The target was an SH3 domain-containing protein from Micromonospora.

Target sequence: MLSLTAAPAHASWHAANVGGSGVNVRDCYHPTNPPWPGTSCRLQATLAPGTAVHVVCQYVGELVNGDTIWDYIVYPGGEGYAADYYLDTHTTWYRMPWVDECDY

Starting nanobody (both chains numbered sequentially): QVQLVESGGGLAKPGGSLRLSCVATGTLSSMTIKGWYRQAPGKDRELVAEIFVLGRTFYADSVKGRFTISRDDAKNAVYLQMSDLKSEDTAVYYCNIRDVEFSGGSFEMDDYWGQGTRVTVSS

Backbone model:
């Protein structure tokens, strides 16, 4: 009998909302492949304030307004990287210990 | 009700190739994240590969450059092309589909698993 519930334990992503400024969502793998998430990644979408998203994983990337954390999010219609500064995750300078680090 | 059916497992020699297929029956949303996990005897289940809604892929370090995940949404399918197989790849491989829906600001995710397909790599 194989266990179907072995613990990668984390299909649970961290729920968040886009803050009052909105947020740009970026494709960091096409057409370029920079060494970390940042504003040089291709703009994929812009999400309005209050948009519900889920953070799949986090990675250290370009410094944006004092925050080096970038989130790989799932949002209505897609997924991509967004600067954590613009989400209501309440973290700065470090990723949340309960959220996976991205395999960037 | 969604059911996943894996196929394509079997016996391979080192350096060989196999292609795993997983087809879902039933209705899925337009937002699915699909993947392959594996469990070797005496080990925990581990992520092998994942493909997101817009086609972004993630791979375990142990399979990068050797395995390729792909999807065919018209067929409700996800595939794993396995190349340059090694004895360490011997495991039961499980298809996973995470069916995501945003509804009026609410988030729902249903997590579907296949029954597994065995891959054995031995000389």
């Amino acid at each position: 009998m194989l266990s179907l519930t072995a613990a990668p334990a984390h299909a649970s992503w961290h729920a968040a909302n886009v803050g009052g400024s909105g947020v740009n969502v970026r494709d960091c793998y096409h057409p370029t492949n920079p060494p970390w998430p940042g504003t040089s990644c291709r703009l994929q979408a812009t999400l309005a304030p209050g948009t519900a998203v889920h953070v799949v994983c986090q990675y250290v990337g370009e410094l944006v307004n004092g925050d080096t954390i970038w989130d790989y999010i799932v949002y209505p219609g897609g997924e991509g990287y967004a600067a954590d500064y613009y989400l209501d995750t309440h973290t700065t300078w470090y990723r949340m210990p309960w959220v996976d680090e991205c395999d960037y | 009700q969604v059911q996943l059916v894996e196929s394509g497992g079997g016996l391979a020699k080192p350096g060989g190739s196999l292609r795993l297929s997983c087809v879902a029956t039933g209705t899925l949303s337009s937002m699915t994240i699909k993947g392959w996990y594996r469990q070797a005897p005496g080990k925990d289940r581990e992520l092998v590969a994942e493909i997101f809604v817009l086609g972004r892929t993630f791979y375990a370090d142990s399979v990068k450059g050797r395995f390729t995940i792909s999807r065919d949404d018209a067929k409700n399918a996800v595939y794993l092309q396995m190349s340059d197989l090694k004895s360490e790849d011997t495991a039961v491989y499980y298809c996973n589909i995470r069916d995501v829906e945003f509804s009026g600001g609410s988030f729902e995710m249903d997590d579907y698993w296949g029954q597994g397909t065995r891959v054995t790599v031995s000389s």

All structures and binding effects described here came from computational prediction, not from experiments.

The first step, F52M+R56Q+D111S, was predicted to weaken binding. In the nanobody's CDR2, F52 had rested against target V56, Y72, V74 and E79, while R56 only grazed the surface; D111 in CDR3 had no steady partner. The variant could not be placed reliably, so no single mutation could be blamed, and the starting nanobody remained the working design.

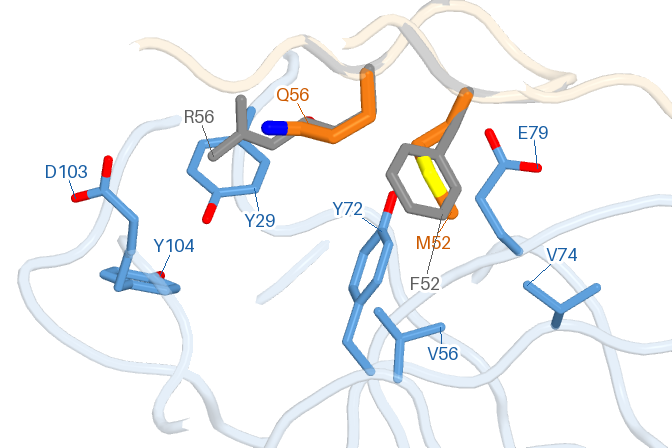
F52M and R56Q are laid onto the earlier pose near target V56, Y72 and E79, with old side chains gray, new ones orange and target residues blue. Only one of the repeated predictions is pictured each time, with dashes for its possible hydrogen bonds; the text follows the consensus of the predictions, so the two can differ.

With F52W+R56S, predicted affinity fell sharply, and the pair was dropped. The binding mode became uncertain. Tryptophan may have been too large for the patch around target V56 and V74, although the loss of the binder's arginine could also have mattered.

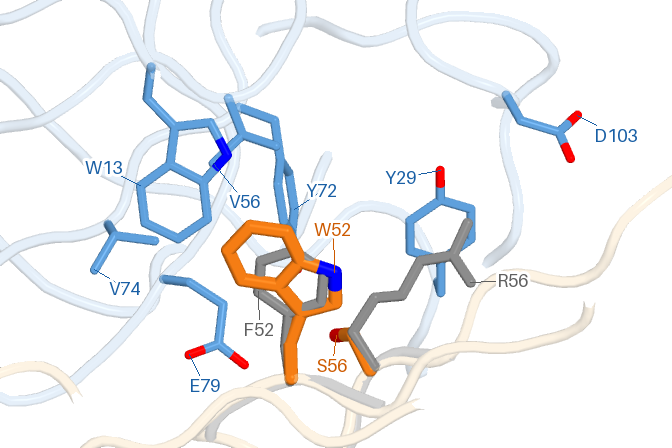
F52W and R56S are overlaid on the earlier pose near target V56, Y72, V74 and E79.

M31D+F107W was far inferior by the score and was discarded. Binder M31 in CDR1 had touched target P76 and G77, and F107 in CDR3 had lain against target W13 and H54. Putting a charge at one nonpolar contact and extra bulk at another might have disturbed either, but no dependable complex emerged to show which.

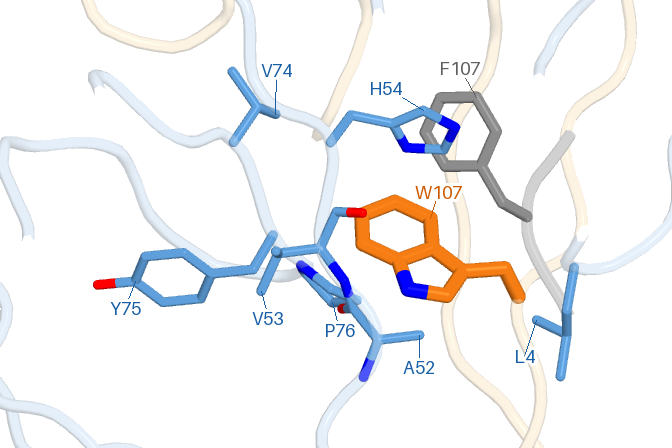
F107W is shown with target A52, V53 and H54.

Next, F52T+V100I was predicted to strengthen binding and became the working design. Binder T52 traded the ring's broad contacts for a hydrogen bond to target E79, and CDR3 position 100 moved from target W13 to H54. The whole nanobody shifted: its L47 met target D100 and its F58 met target V56, while CDR1 lost contacts with target G77 and W13. Binder E50 also ended up near the like-charged target D100. A small hydroxyl side chain plausibly suited E79, but the two mutations were not separated.

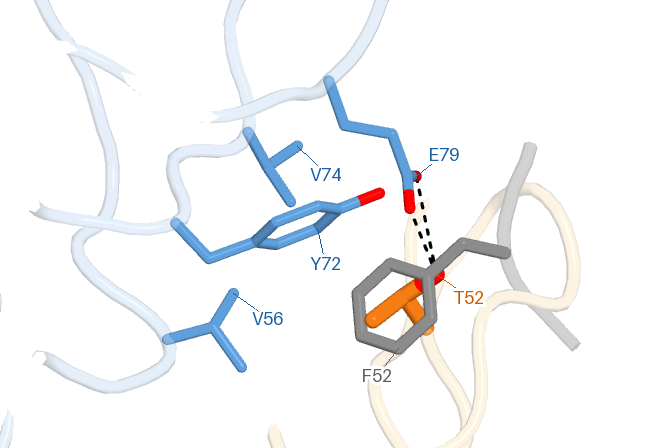
F52T is shown among target V56, Y72, V74 and E79.

Predicted binding was much weaker with I33V+G105I+F107W, which was set aside. Binder I33 and G105 had made only glancing contacts, whereas F107 now sat against target A15 and H54. The new arrangement was unresolved. Tryptophan at 107 had now appeared in two poor variants, which suggested limited room without proving it.

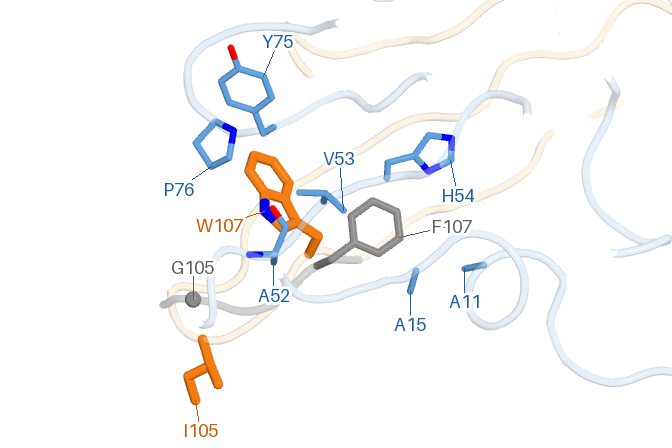
F107W and G105I are superimposed on the earlier pose near target A15, A52 and H54.

Predicted affinity rose with R56K+F58I, and both CDR2 mutations were kept. Lysine preserved arginine's contact with target Y72 and hydrogen bond to Y81, and added a hydrogen bond to the backbone of target D103. Isoleucine stayed against target V56 and C57, giving up Y72, C102 and D103 while touching D100. Elsewhere, binder T52 settled against target V56 and E79, and binder F107 reached target V53, though binder K64 lost a contact with D103. The smaller side chains may have let the loop seat more closely.

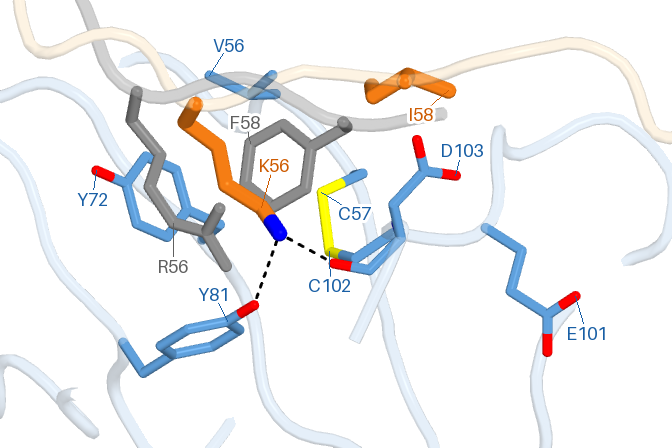
R56K and F58I are shown with target V56, C57, Y72, Y81 and D103.

F107Y alone was predicted to improve binding and joined the working design. The ring kept its contacts with target A15, A52, V53 and H54 and gained a hydrogen bond to H54. Tyrosine adds just a hydroxyl to phenylalanine, so the likely benefit was a polar interaction gained without sacrificing packing.

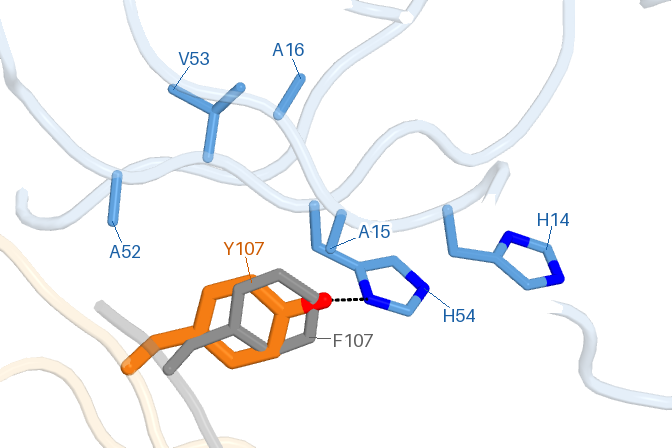
F107Y is shown beside target A15, A52, V53 and H54.

K56W was predicted to impair binding severely, so lysine stayed. Its flexible chain had lain along target Y72, with hydrogen bonds to target Y81 and the D103 backbone. A rigid, uncharged indole probably could not reproduce that arrangement, and the variant had no well-defined placement.

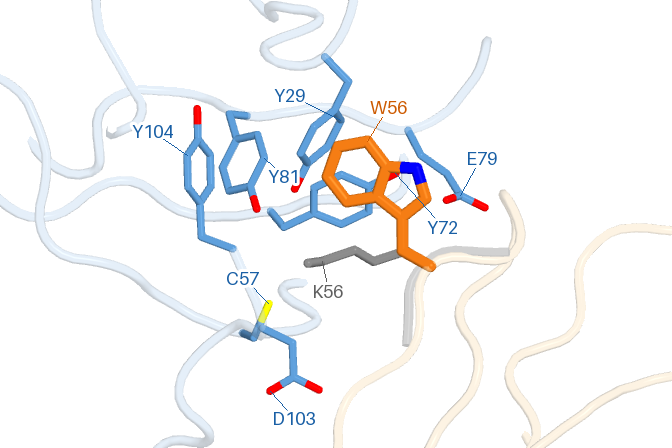
K56W is laid onto the earlier pose near target Y72, Y81 and D103.

For I58Y+Y107I, predicted affinity fell a long way, and neither was retained. Binder Y58 touched target D100 instead of V56 and C57. Binder I107 still reached target A52 and H54 but lost A15, V53 and the hydrogen bond, and binder F102 also lost target V53. Both loops gave up useful-looking contacts, so either mutation could have been responsible.

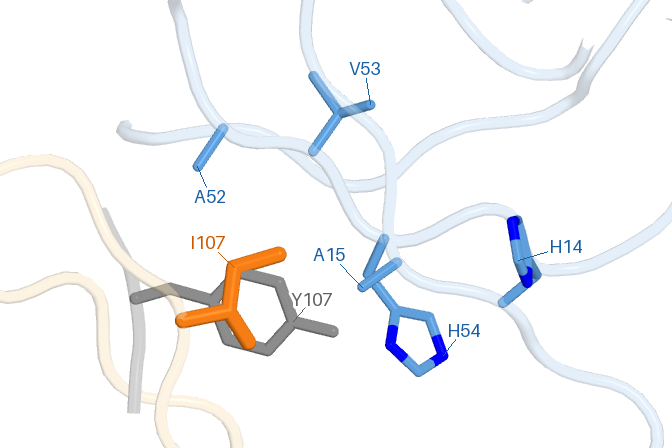
Y107I is shown with target A15, A52, V53 and H54.

I58P+R98S+D111Y was also much inferior by the score and was rejected. Binder I58 had covered target V56 and C57, and R98 in CDR3 had hydrogen-bonded to target H14 and H54; D111 still lacked a regular partner. Proline could have distorted the CDR2 backbone, and serine was probably too short to reach the histidines, but the prediction was too uncertain to tell.

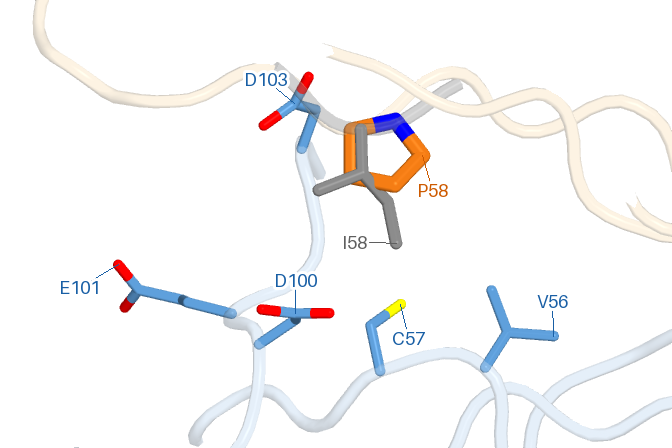
I58P is overlaid on the earlier pose near target V56, C57 and D100.

L54Y+F102W was predicted to weaken binding greatly and went no further. Binder L54 in CDR2 had leaned on target E79 and hydrogen-bonded to it through the backbone. Binder F102 in CDR3 had occupied a largely nonpolar patch formed by target A52, V53, V74, Y75 and P76. Larger rings may have crowded these sites, though no trustworthy structure showed it.

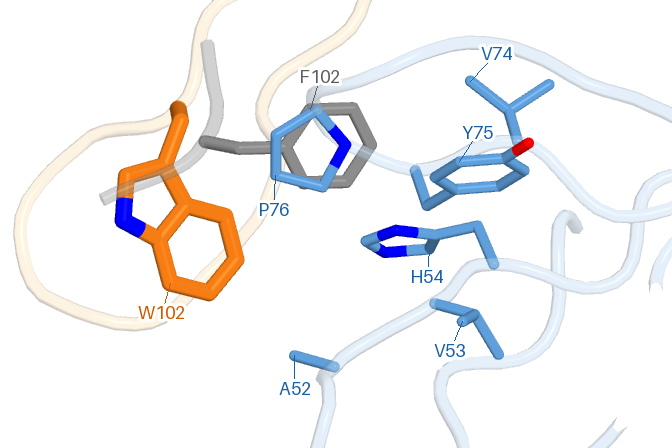
F102W is shown with target A52, V53, V74, Y75 and P76.

With Y59F+F102L, predicted binding was again far weaker, the complex was poorly defined, and the working design stood. Binder Y59 in CDR2 had hydrogen-bonded to target D103 through its backbone, which phenylalanine could in principle also do. That made the smaller leucine at 102 the likelier culprit, although it was not tested alone.

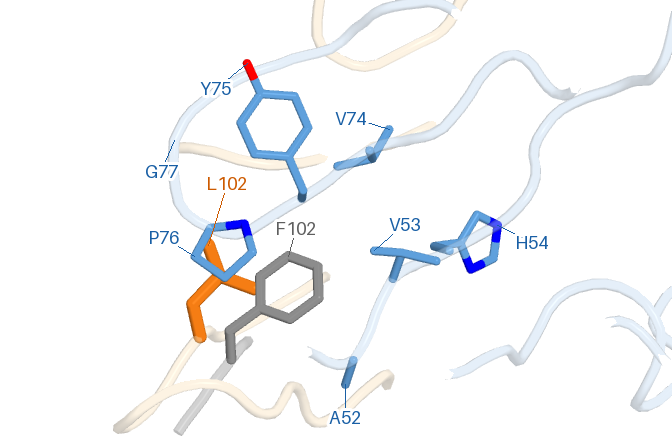
F102L is superimposed on the earlier pose near target V53, V74, Y75 and P76.

R98K left predicted affinity about unchanged and was not adopted. Lysine only brushed target H14 and H54, where arginine had formed hydrogen bonds. Those bonds apparently contributed little overall, at least while the positive charge remained.

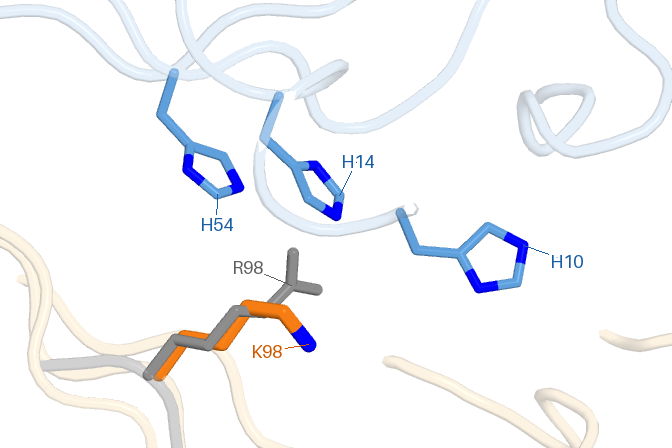
R98K is shown near target H10, H14 and H54.

D111H made predicted affinity fall steeply, and aspartate was kept. The variant could not be positioned with any certainty. Since binder D111 had no consistent target contact, the interface did not explain the result; an effect on the shape of CDR3 was one possibility.

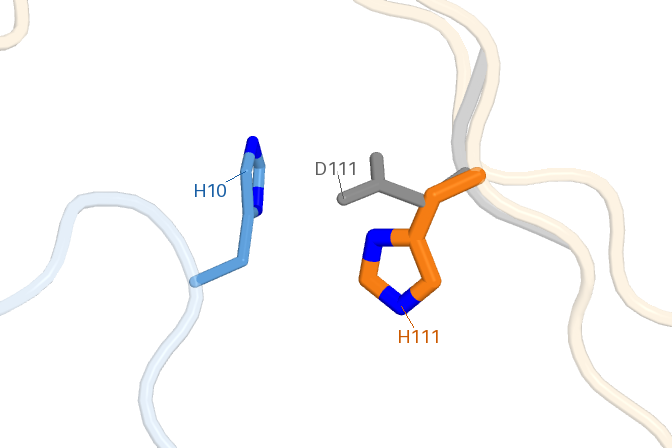
D111H is laid onto the earlier pose near target H10.

V53S+I58V+G105T was superior by the score and became the working design. Binder S53 in CDR2 kept valine's backbone hydrogen bond to target E79, and binder V58 held target C57 while losing V56. Binder G105 had only skimmed the surface, but T105 lay against target G50 and made a backbone hydrogen bond to target N17. That new CDR3 anchor was the most visible gain, though the credit belonged to the set.

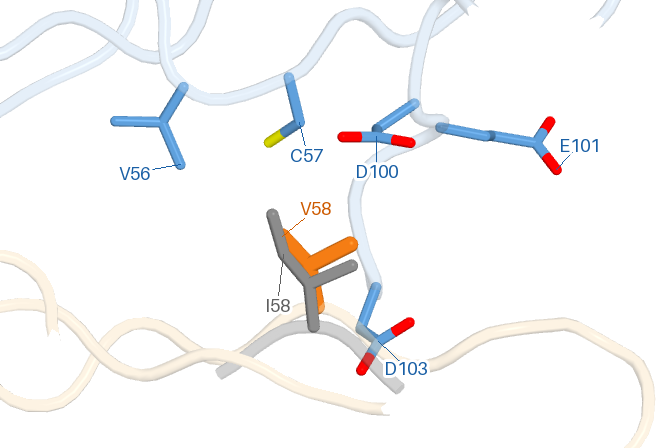
I58V is shown with target V56, C57 and D100.

T52K was predicted to impair binding heavily and was discarded. Threonine had fitted against target V56 and E79 while hydrogen-bonding to the latter. Lysine might have seemed a natural partner for a glutamate, yet no credible binding mode was found. The site probably needed a compact side chain more than an opposite charge.

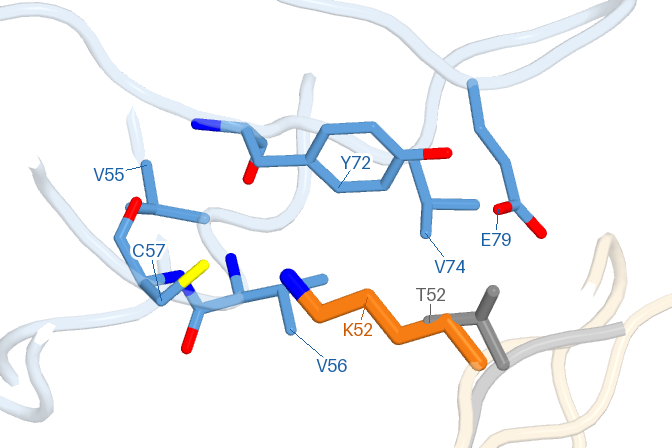
T52K is overlaid on the earlier pose near target V56, V74 and E79.

Predicted binding was essentially the same with M31I+G104I, so the working design did not change. Binder position 31 remained marginal, and I104 in CDR3 kept glycine's backbone-to-backbone hydrogen bond with target A52, an interaction that needs no particular side chain. Contacts of binder T105 with target G50 and binder D111 with target P8 disappeared at no evident net cost.

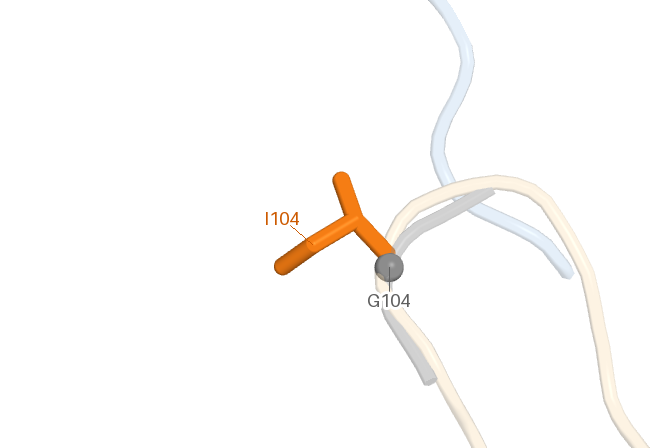
G104I is shown with no target residue close enough to be drawn.

Y59W+R98I+F102R was predicted to weaken binding substantially and was dropped. Binder W59 lost the backbone bond to target D103, and I98 replaced hydrogen bonds to the target histidines with nonpolar contacts to A11 and H54. Binder R102 found no lasting partner, as might be expected of a charge offered to a nonpolar patch. The nanobody shifted, bringing its I33 and E50 to target H54 and taking its I100 away. Even the relief of like-charge pairings with target D100 and E101 did not compensate.

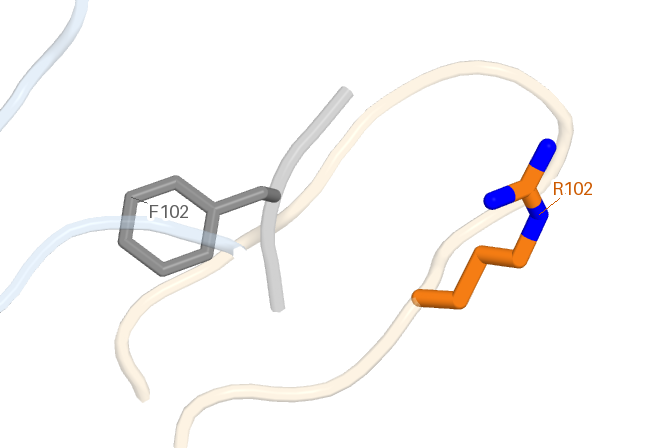
F102R is shown with the old binder laid onto the new pose and no target residue near enough to draw.

Predicted affinity fell with V58F+T105S, which was not kept. Binder F58 touched target V56, Y72, C102 and D103 as well as C57, so broader contact did not guarantee a better prediction. Binder S105 preserved the backbone bond to target N17 but lost G50, and binder D111 lost target P8. Either the bulky ring or the missing methyl group could have been the cause.

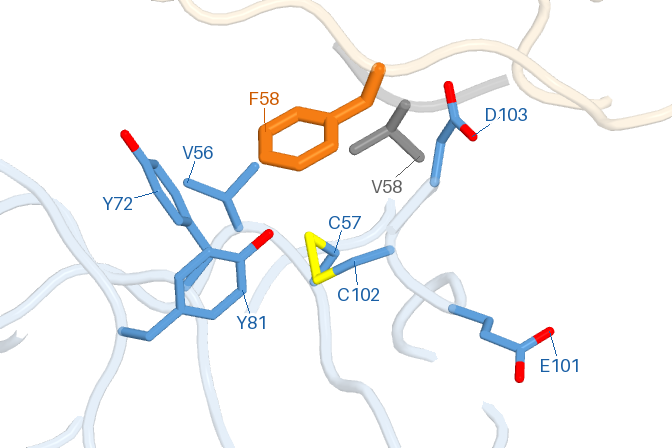
V58F is shown among target V56, C57, Y72, C102 and D103.

The best design overall was the one reached with V53S+I58V+G105T. Relative to the start it carried F52T+V53S+R56K+F58V+V100I+G105T+F107Y, with a confidently modelled interface and much stronger predicted binding.

Final sequence: QVQLVESGGGLAKPGGSLRLSCVATGTLSSMTIKGWYRQAPGKDRELVAEITSLGKTVYADSVKGRFTISRDDAKNAVYLQMSDLKSEDTAVYYCNIRDIEFSGTSYEMDDYWGQGTRVTVSS

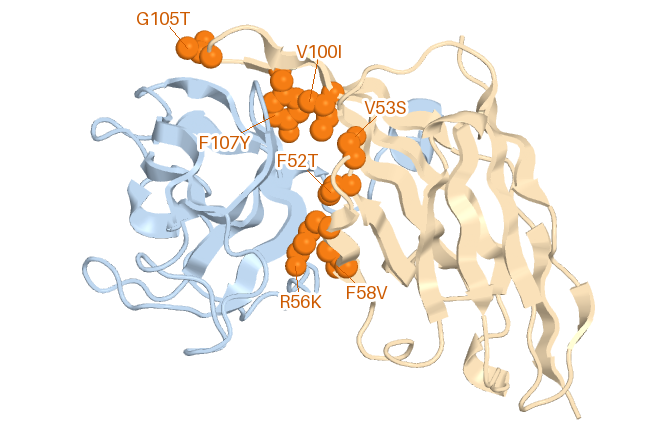
The whole final complex is shown with the target pale blue, the binder pale orange and the side chains that differ from the start as orange spheres.

Taken together, the predictions favored a binder that gripped this target with CDR2 and CDR3. In CDR2, they favored a small hydroxyl residue at 52 to meet target E79, supported by backbone hydrogen bonds from binder 53 and 54. Lysine at 56 linked target Y72, Y81 and D103, and a small branched hydrophobic residue at 58 suited target C57. Binder T57, Y59 and K64 further secured target D103.

In CDR3, the predictions favored phenylalanine at 102 for the patch around target V53, V74 and P76, and tyrosine at 107 for both packing and hydrogen bonding at target H54. Binder I100 and R98 also engaged that histidine, with lysine tolerated at 98. The backbone at 104 and threonine at 105 held target A52, N17 and G50.

The clearest things to avoid, each predicted from a single mutation, were lysine at 52, tryptophan at 56 and histidine at 111. Combined mutations also argued, less directly, against rings at 58, tryptophan or isoleucine at 107, and the tested replacements for F102 and D111.